Design review of a minibinder against an Aeromonas large polyvalent protein-associated domain-containing protein

Target sequence: MKQPYYRIPVFNAGFYLFTGPSQRVKDFLEPRLLPCSYESVCRDLDECGGYSLAYTVKDGVENLLWVPDMEDSIVLFHEALHCGFNILKRVGVPADGNNQEAIAYLQGEIVRGARKVAAKYRYKGKAPGEEPAAGVAQGSGKVCSSHRISQEATA

Starting binder, 64 residues: MSLEEQFERNARGLSPEDAEKIRAIYRRFVDAAARSGGPAGKEHMERGFASTTAEELRRVIRAF

Co-folded model of the target and the binder:
Amino acid sequence: MKQPYYRIPVFNAGFYLFTGPSQRVKDFLEPRLLPCSYESVCRDLDECGGYSLAYTVKDGVENLLWVPDMEDSIVLFHEALHCGFNILKRVGVPADGNNQEAIAYLQGEIVRGARKVAAKYRYKGKAPGEEPAAGVAQGSGKVCSSHRISQEATA
Amino acid sequence: MSLEEQFERNARGLSPEDAEKIRAIYRRFVDAAARSGGPAGKEHMERGFASTTAEELRRVIRAF
């Protein structure tokens, strides 16, 4: 299955978007991460109401954004910010209080991009009545700062 | 054509004022990437800007 992807050309970066249950994220990542990294990410996905991950691939870094419910703007903006920091860290552009414009641009562009690809994929191959993500409304009581740079995946 | 030349070509689609702004942003980001990742970091950022259309550069400028 083709996974929604949004490119941010100016940083030579982009991200995969996942919505709904975390199992889709786990299935996507299992062949792409080293086993110990995969296990750690699975724990994070089980404990968090959203997730942002940067992981190594052959000669590069890919980013992943998991927002179970795109209507939850708090989670969307939270995870977009993490994704923006992951992109800046990868390219070496400072992301602190003295360089707020870069992260502000990225958060906005990531939110815009996520909304664009999510809308596009709502109609792609999915039937109405796909099992609701009711169990993913679990952000109460825990706020996760979930972003990690995984070990390089085995070729 | 060099990656910097391709960026300059893309920037010509902007107003002169916007082109000057994006050139300043270009130098700032490319220099930061070079300091962090050396020649490979520099090239990675240069490829990003070289592949960015004038319309997309305007969105960058608007945020700054």

The site on this Aeromonas protein, whose sequence here may be a single domain, combined three stretches: strand and loop from Y6 to N12, a helix end and loop from K89 to N99, and a helical face from E101 to R112. The starting binder met them with its second, third and fourth helices and adjoining loop residues. Every structure and binding effect described here was predicted by computation, and none was measured.

A script chose the substitutions, applying each step to the running best, which was initially the starting design. Substituted positions always belong to the binder.

1. T to S at position 52 altered a loop residue that hydrogen-bonded to the backbone of target V10 and also rested against that valine. The predicted result was parity in affinity, and the running best stood. Serine kept the hydrogen bond but lost the packing, suggesting that threonine's methyl group mattered little in this design.

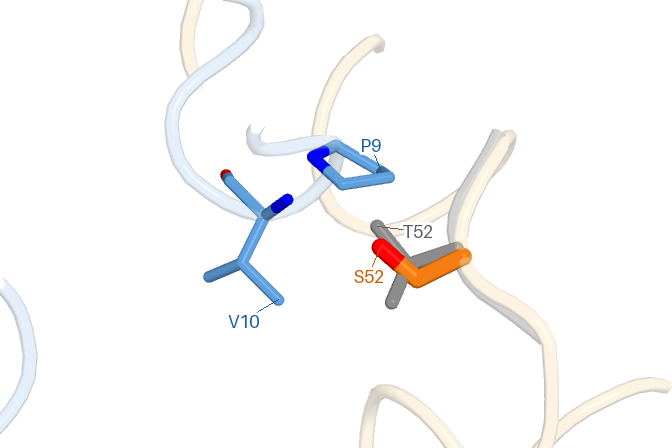
T to S at position 52 near target P9 and V10, with the old side chain gray, the new one orange and target residues blue. Only one of the repeated predictions is pictured each time, with dashes for its possible hydrogen bonds; the text goes by what most predictions agree on, which may be fewer bonds.

2. R to N at position 28, R to W at position 59 and F to E at position 64 came together. On the target, the first arginine had bonded to N99 and E101, the second had paired with E109 beside R112, and the phenylalanine had covered E101 and A102. One would expect this variant to bind far more weakly than the running best, and it was dropped. No reliable pose emerged. Lost salt bridges and a new acid near target E101 were plausible causes, but could not be separated.

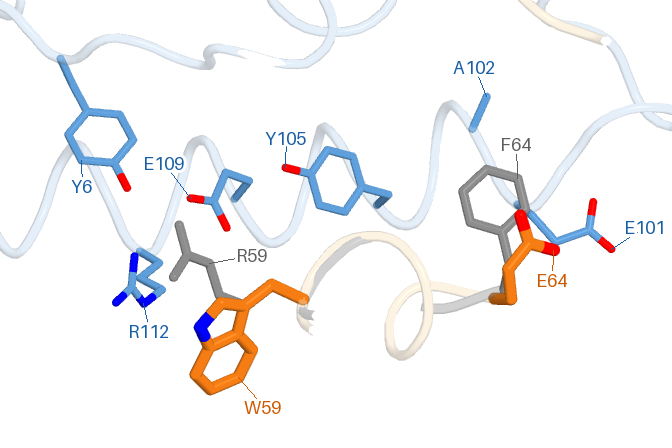
R to W at position 59 and F to E at position 64, overlaid on the earlier pose, with target Y6, E101, A102, Y105, E109 and R112.

3. F to L at position 29 shrank a second-helix residue lying against target F11, V93 and A102. Modelled binding held about steady, so phenylalanine stayed. Leucine still reached target F11 and V93 but not A102, while binder F64 picked up target Y105. An aliphatic side chain seemed sufficient for this hydrophobic patch.

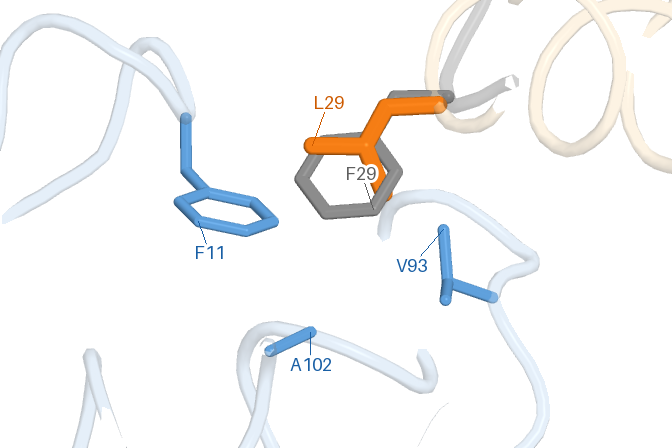
F to L at position 29, with target F11, V93 and A102.

4. T to M at position 52 replaced the threonine that bonded to and leaned on target V10. This seemed to leave predicted affinity lower, and it was not kept. The variant could not be placed with confidence. Methionine has no hydroxyl for the backbone hydrogen bond, and its length may have suited the space poorly.

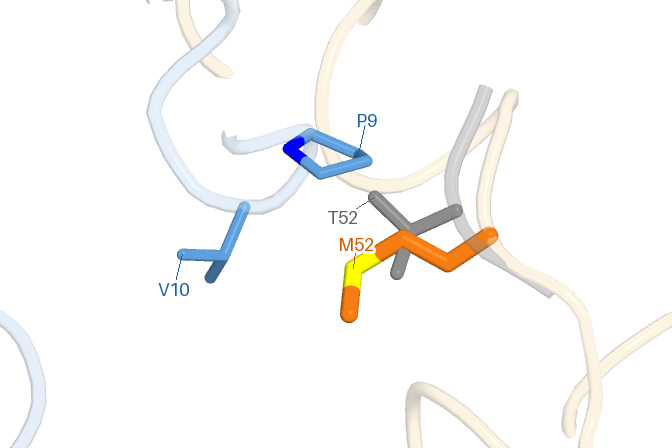
T to M at position 52, with target P9 and V10.

5. This step combined R to Q at position 28, F to K at position 29 and R to D at position 59. The arginines had formed salt bridges with target E101 and E109 respectively, and the phenylalanine had touched target F11, V93 and A102. The set appeared to impair predicted binding severely and was discarded. The pose was uncertain. Lysine in a hydrophobic patch and aspartate near target E109 could each have hurt, as could the loss of the bridge to E101.

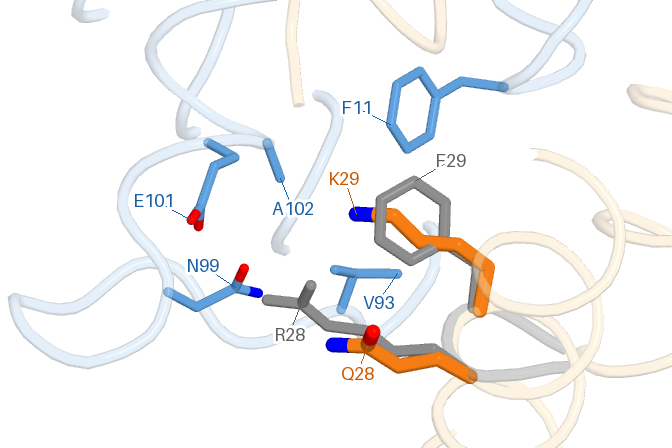
F to K at position 29 and R to Q at position 28, overlaid on the earlier pose, with target F11, V93, N99, E101 and A102.

6. S to H at position 36 enlarged a second-helix residue that touched target G92. Here computed binding improved, and the variant became the running best. Histidine reached target V91 as well as G92, and binder H44 gained contact with target R90. The ring probably helped by covering more of this helix end.

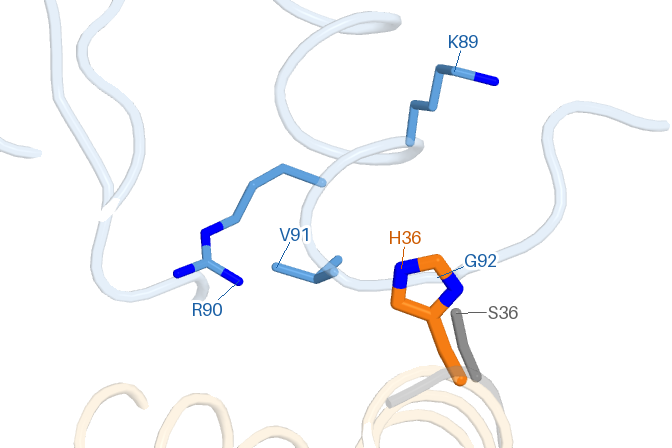
S to H at position 36, with target K89, R90, V91 and G92.

7. S to L at position 51 changed a third-helix serine that hydrogen-bonded to target R7. The prediction was a loss of affinity, so serine remained. Leucine only grazed target P9, apparently a poor exchange for a polar bond to arginine.

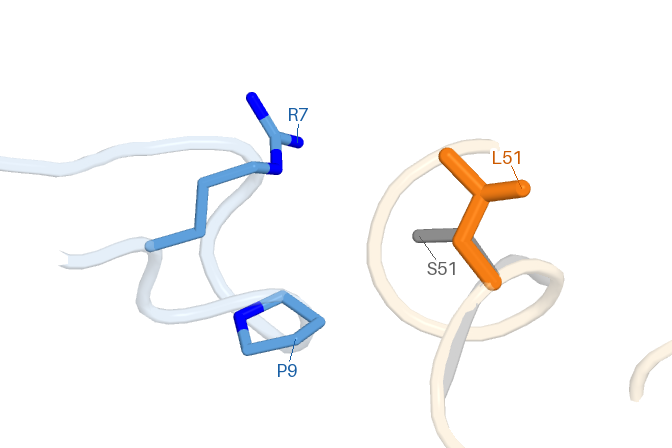
S to L at position 51, with target R7 and P9.

8. M to L at position 45 swapped a third-helix residue nestled against target F11 and V91. The variant was expected to bind more tightly than the running best, and it took over. Leucine touched the same residues, while binder H44 lost a hydrogen bond to the backbone of target F11. The contacts did not explain the gain, though a less flexible side chain may cost less to hold in place.

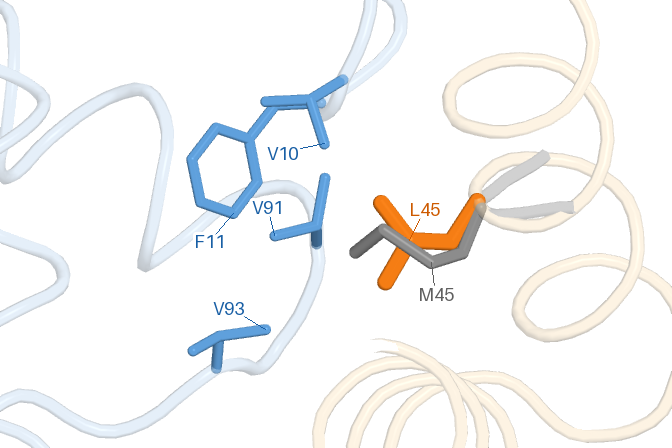
M to L at position 45, with target V10, F11, V91 and V93.

9. T to S at position 52 recurred, now alongside binder H36 and L45, with threonine still bonded to and resting on target V10. Modelled binding dropped, and threonine was retained. Serine again kept only the hydrogen bond. Binder F29 also lost target V93 and binder H44 its backbone bond to target N12, although contacts appeared with target P94 and F11. The contrast with step 1 suggested that the methyl group's value depended on the surrounding interface.

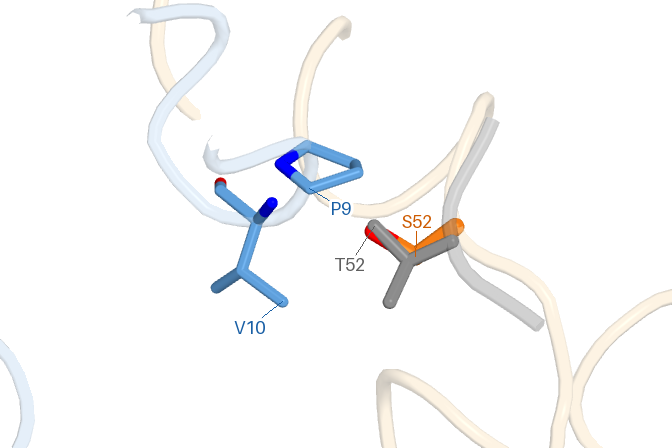
T to S at position 52, with target P9 and V10.

10. S to T at position 51 added a methyl group to the serine bonded to target R7. It seemed to leave predicted affinity far lower and was set aside. Despite its hydroxyl, threonine merely brushed target R7 and P9. Among other shifts, binder H44 lost a hydrogen bond to target N12 and its contact with R90. Branching may have misdirected the hydroxyl; as with leucine, the bond to target R7 was gone.

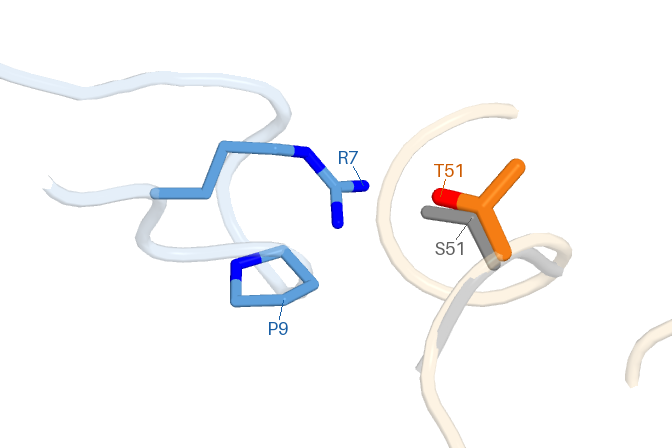
S to T at position 51, with target R7 and P9.

11. A to I at position 33, H to M at position 44 and F to Y at position 64 were made at once. On the target, the alanine had skimmed V91, the histidine had bonded to N12 and touched R90, and the phenylalanine had lain over E101 and A102. Together they appeared to weaken computed binding greatly, and none was kept. No dependable pose resulted. Losing histidine's polar ring was one possible cause, though not isolated here.

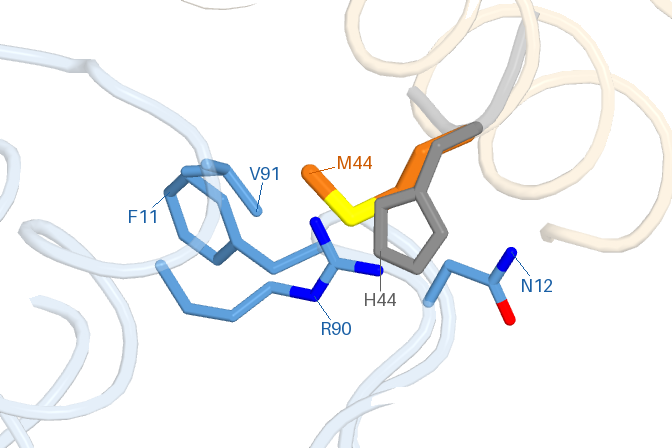
H to M at position 44, overlaid on the earlier pose, with target F11, N12, R90 and V91.

12. F to L at position 29, H to S at position 36 and G to Y at position 37 all fell in the second helix. The phenylalanine had touched target F11 and V93, the histidine target G92, and the glycine nothing consistently. With this combination predicted binding improved, and all three entered the running best. Leucine kept both contacts, serine added a hydrogen bond to the backbone of target G92, and tyrosine bonded to the backbone of target K89 while covering V91 and G92. Binder L45 lost target V91. Tyrosine's reach was a likely contributor, but this step alone could not assign credit.

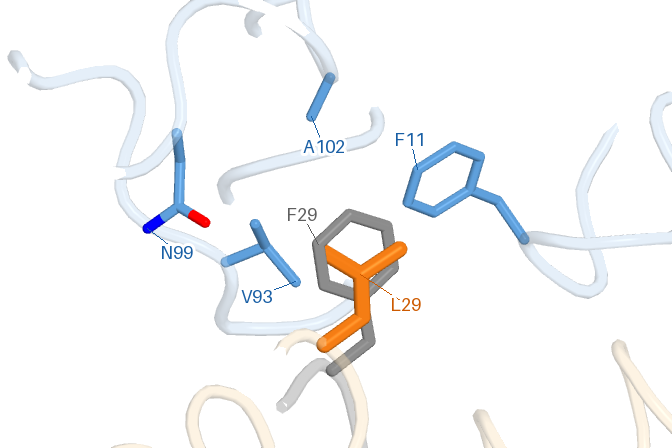
F to L at position 29, with target F11, V93, N99 and A102.

13. F to Y at position 49 put a hydroxyl on the third-helix ring that sat against target V10. A loss of affinity was predicted, and the running best stood. Tyrosine made only glancing contact with target P9, and binder T52 lost its bond to the backbone of target V10. The hydroxyl may have displaced the ring from a nonpolar spot and disturbed the nearby loop.

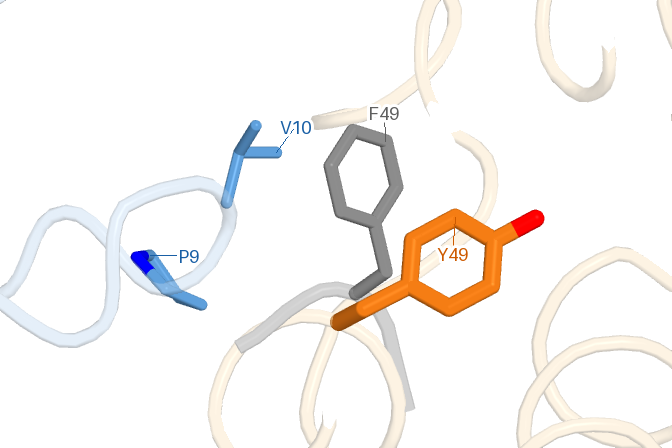
F to Y at position 49, with target P9 and V10.

14. R to M at position 59 removed a fourth-helix charge that paired with target E109 but also lay against the positive R112. One would expect about equally tight binding, and arginine stayed. Methionine scarcely reached target Y105, and binder E56 lost target P9. Repulsion from target R112 may have offset much of the salt bridge's value.

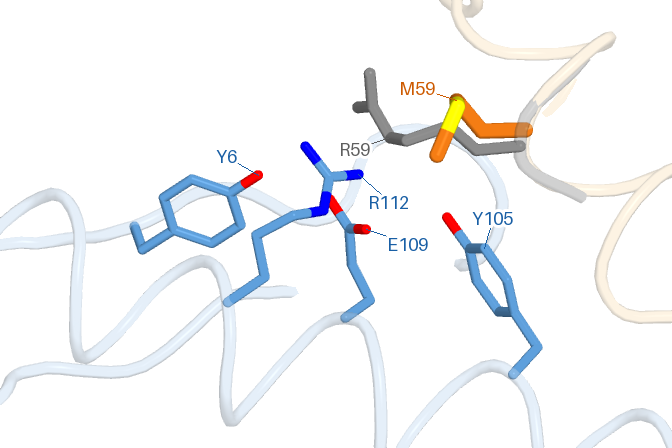
R to M at position 59, with target Y6, Y105, E109 and R112.

15. H to A at position 44 removed a third-helix ring from a residue that hydrogen-bonded to target N12 and pressed against N12 and V91. Modelled binding fell sharply, so histidine was retained. Alanine hardly met target N12. Binder A32 and T52 lost their packing against target V93 and V10, although binder L45 regained target V91. The histidine probably helped seat the wider interface.

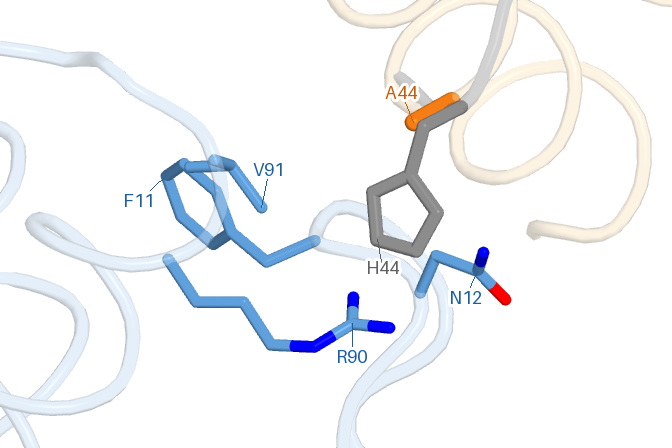
H to A at position 44, with target F11, N12, R90 and V91.

16. R to A at position 59 cut back the arginine lying by target E109 and R112. Predicted affinity seemed to stay about where it was, and the running best was unchanged. As with methionine, only a faint contact with target Y105 resulted, and binder E56 lost target P9. Neither charge nor length appeared necessary here.

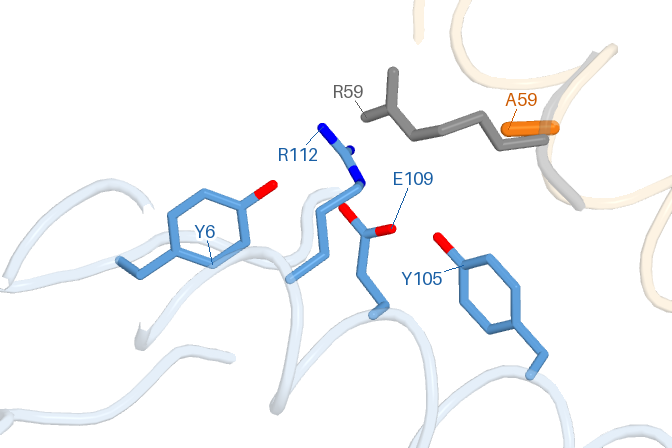
R to A at position 59, with target Y6, Y105, E109 and R112.

17. L to F at position 29 came with Y to L at position 37 and R to P at position 47. On the target, the leucine had touched F11 and V93, the tyrosine had engaged K89, V91 and G92, and the arginine had just reached N12. The trio appeared to impair predicted binding badly and was dropped. Its placement was unresolved. Proline could have disrupted the third helix, and leucine could not supply tyrosine's hydrogen bond, but their shares were unknown.

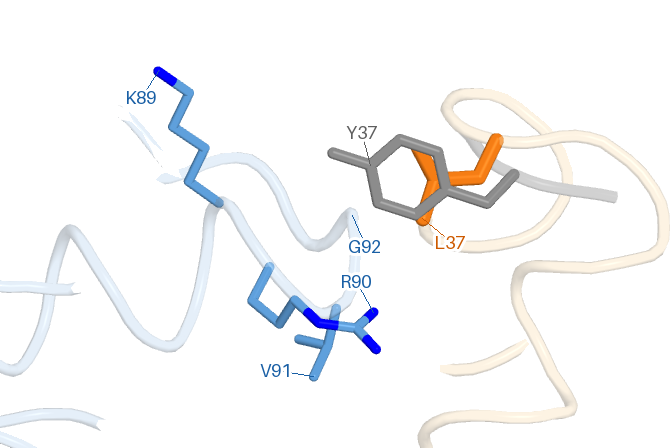
Y to L at position 37, with target K89, R90, V91 and G92.

18. Y to A at position 37, made alone, removed the ring that bonded to the backbone of target K89 and covered V91 and G92. Computed binding suffered heavily, and tyrosine stayed. Alanine only skimmed target V91 and G92, binder A32 lost target V93, and binder H44 traded a hydrogen bond with target N12 for one with the backbone of F11. This supported tyrosine as a major contributor in step 12.

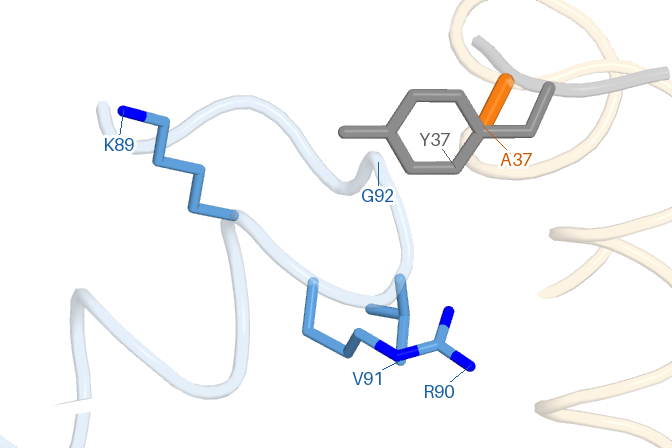
Y to A at position 37, with target K89, R90, V91 and G92.

19. H to E at position 44 put an acid in place of the histidine that bonded to target N12 and touched V91. The prediction was an affinity loss, and the variant was not adopted. Glutamate kept a hydrogen bond and packing with target N12 and added a salt bridge to R90, but lost the backbone bond to N12 and the V91 contact. Its polar contacts may explain why it cost less than alanine, though they apparently could not replace the ring's fit.

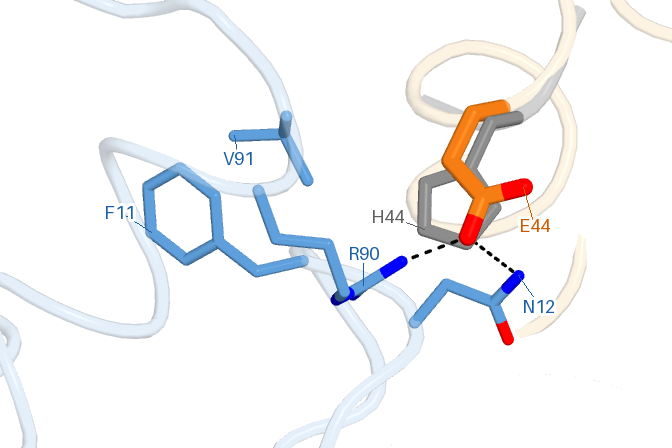
H to E at position 44, with target F11, N12, R90 and V91.

The overall best was the design from step 12: MSLEEQFERNARGLSPEDAEKIRAIYRRLVDAAARSYGPAGKEHLERGFASTTAEELRRVIRAF

It differed from the start by F to L at position 29, G to Y at position 37 and M to L at position 45, position 36 having returned to serine. It was predicted to bind far better than the starting design, with a confidently modelled interface.

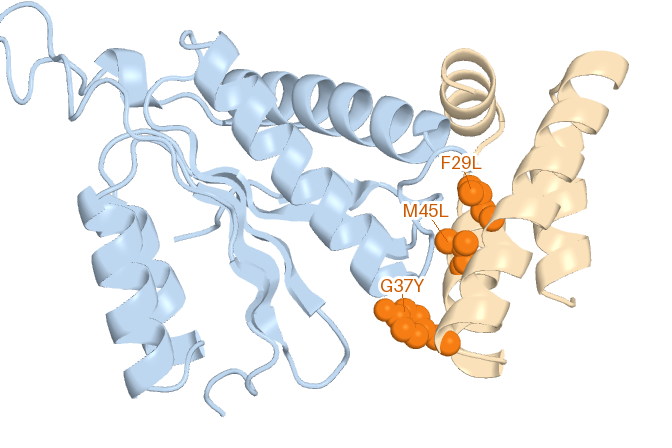
The final complex, with the target pale blue, the binder pale orange and side chains that differ from the start as orange spheres.

Overall, the predictions favored a binder anchored by tyrosine at position 37, covering target V91 and G92 and bonding to the K89 backbone, and by histidine at position 44, engaging target N12. Against target F11 they preferred leucine to methionine at position 45, while position 29 accepted leucine or phenylalanine. Along target R7 to V10 they favored phenylalanine at position 49, serine at 51 and threonine at 52, where even one added or missing methyl or hydroxyl could be costly. Histidine helped at position 36 before tyrosine arrived beside it, but the best design had serine there. Position 59 tolerated methionine and alanine, and positions 28 and 64 were never changed alone.

The predictions disfavored trimming either anchor, replacing histidine 44 with an acid, and putting larger nonpolar side chains at positions 51 or 52. Charges on the hydrophobic contacts and proline within a helix also looked best avoided, although that evidence came only from combined substitutions.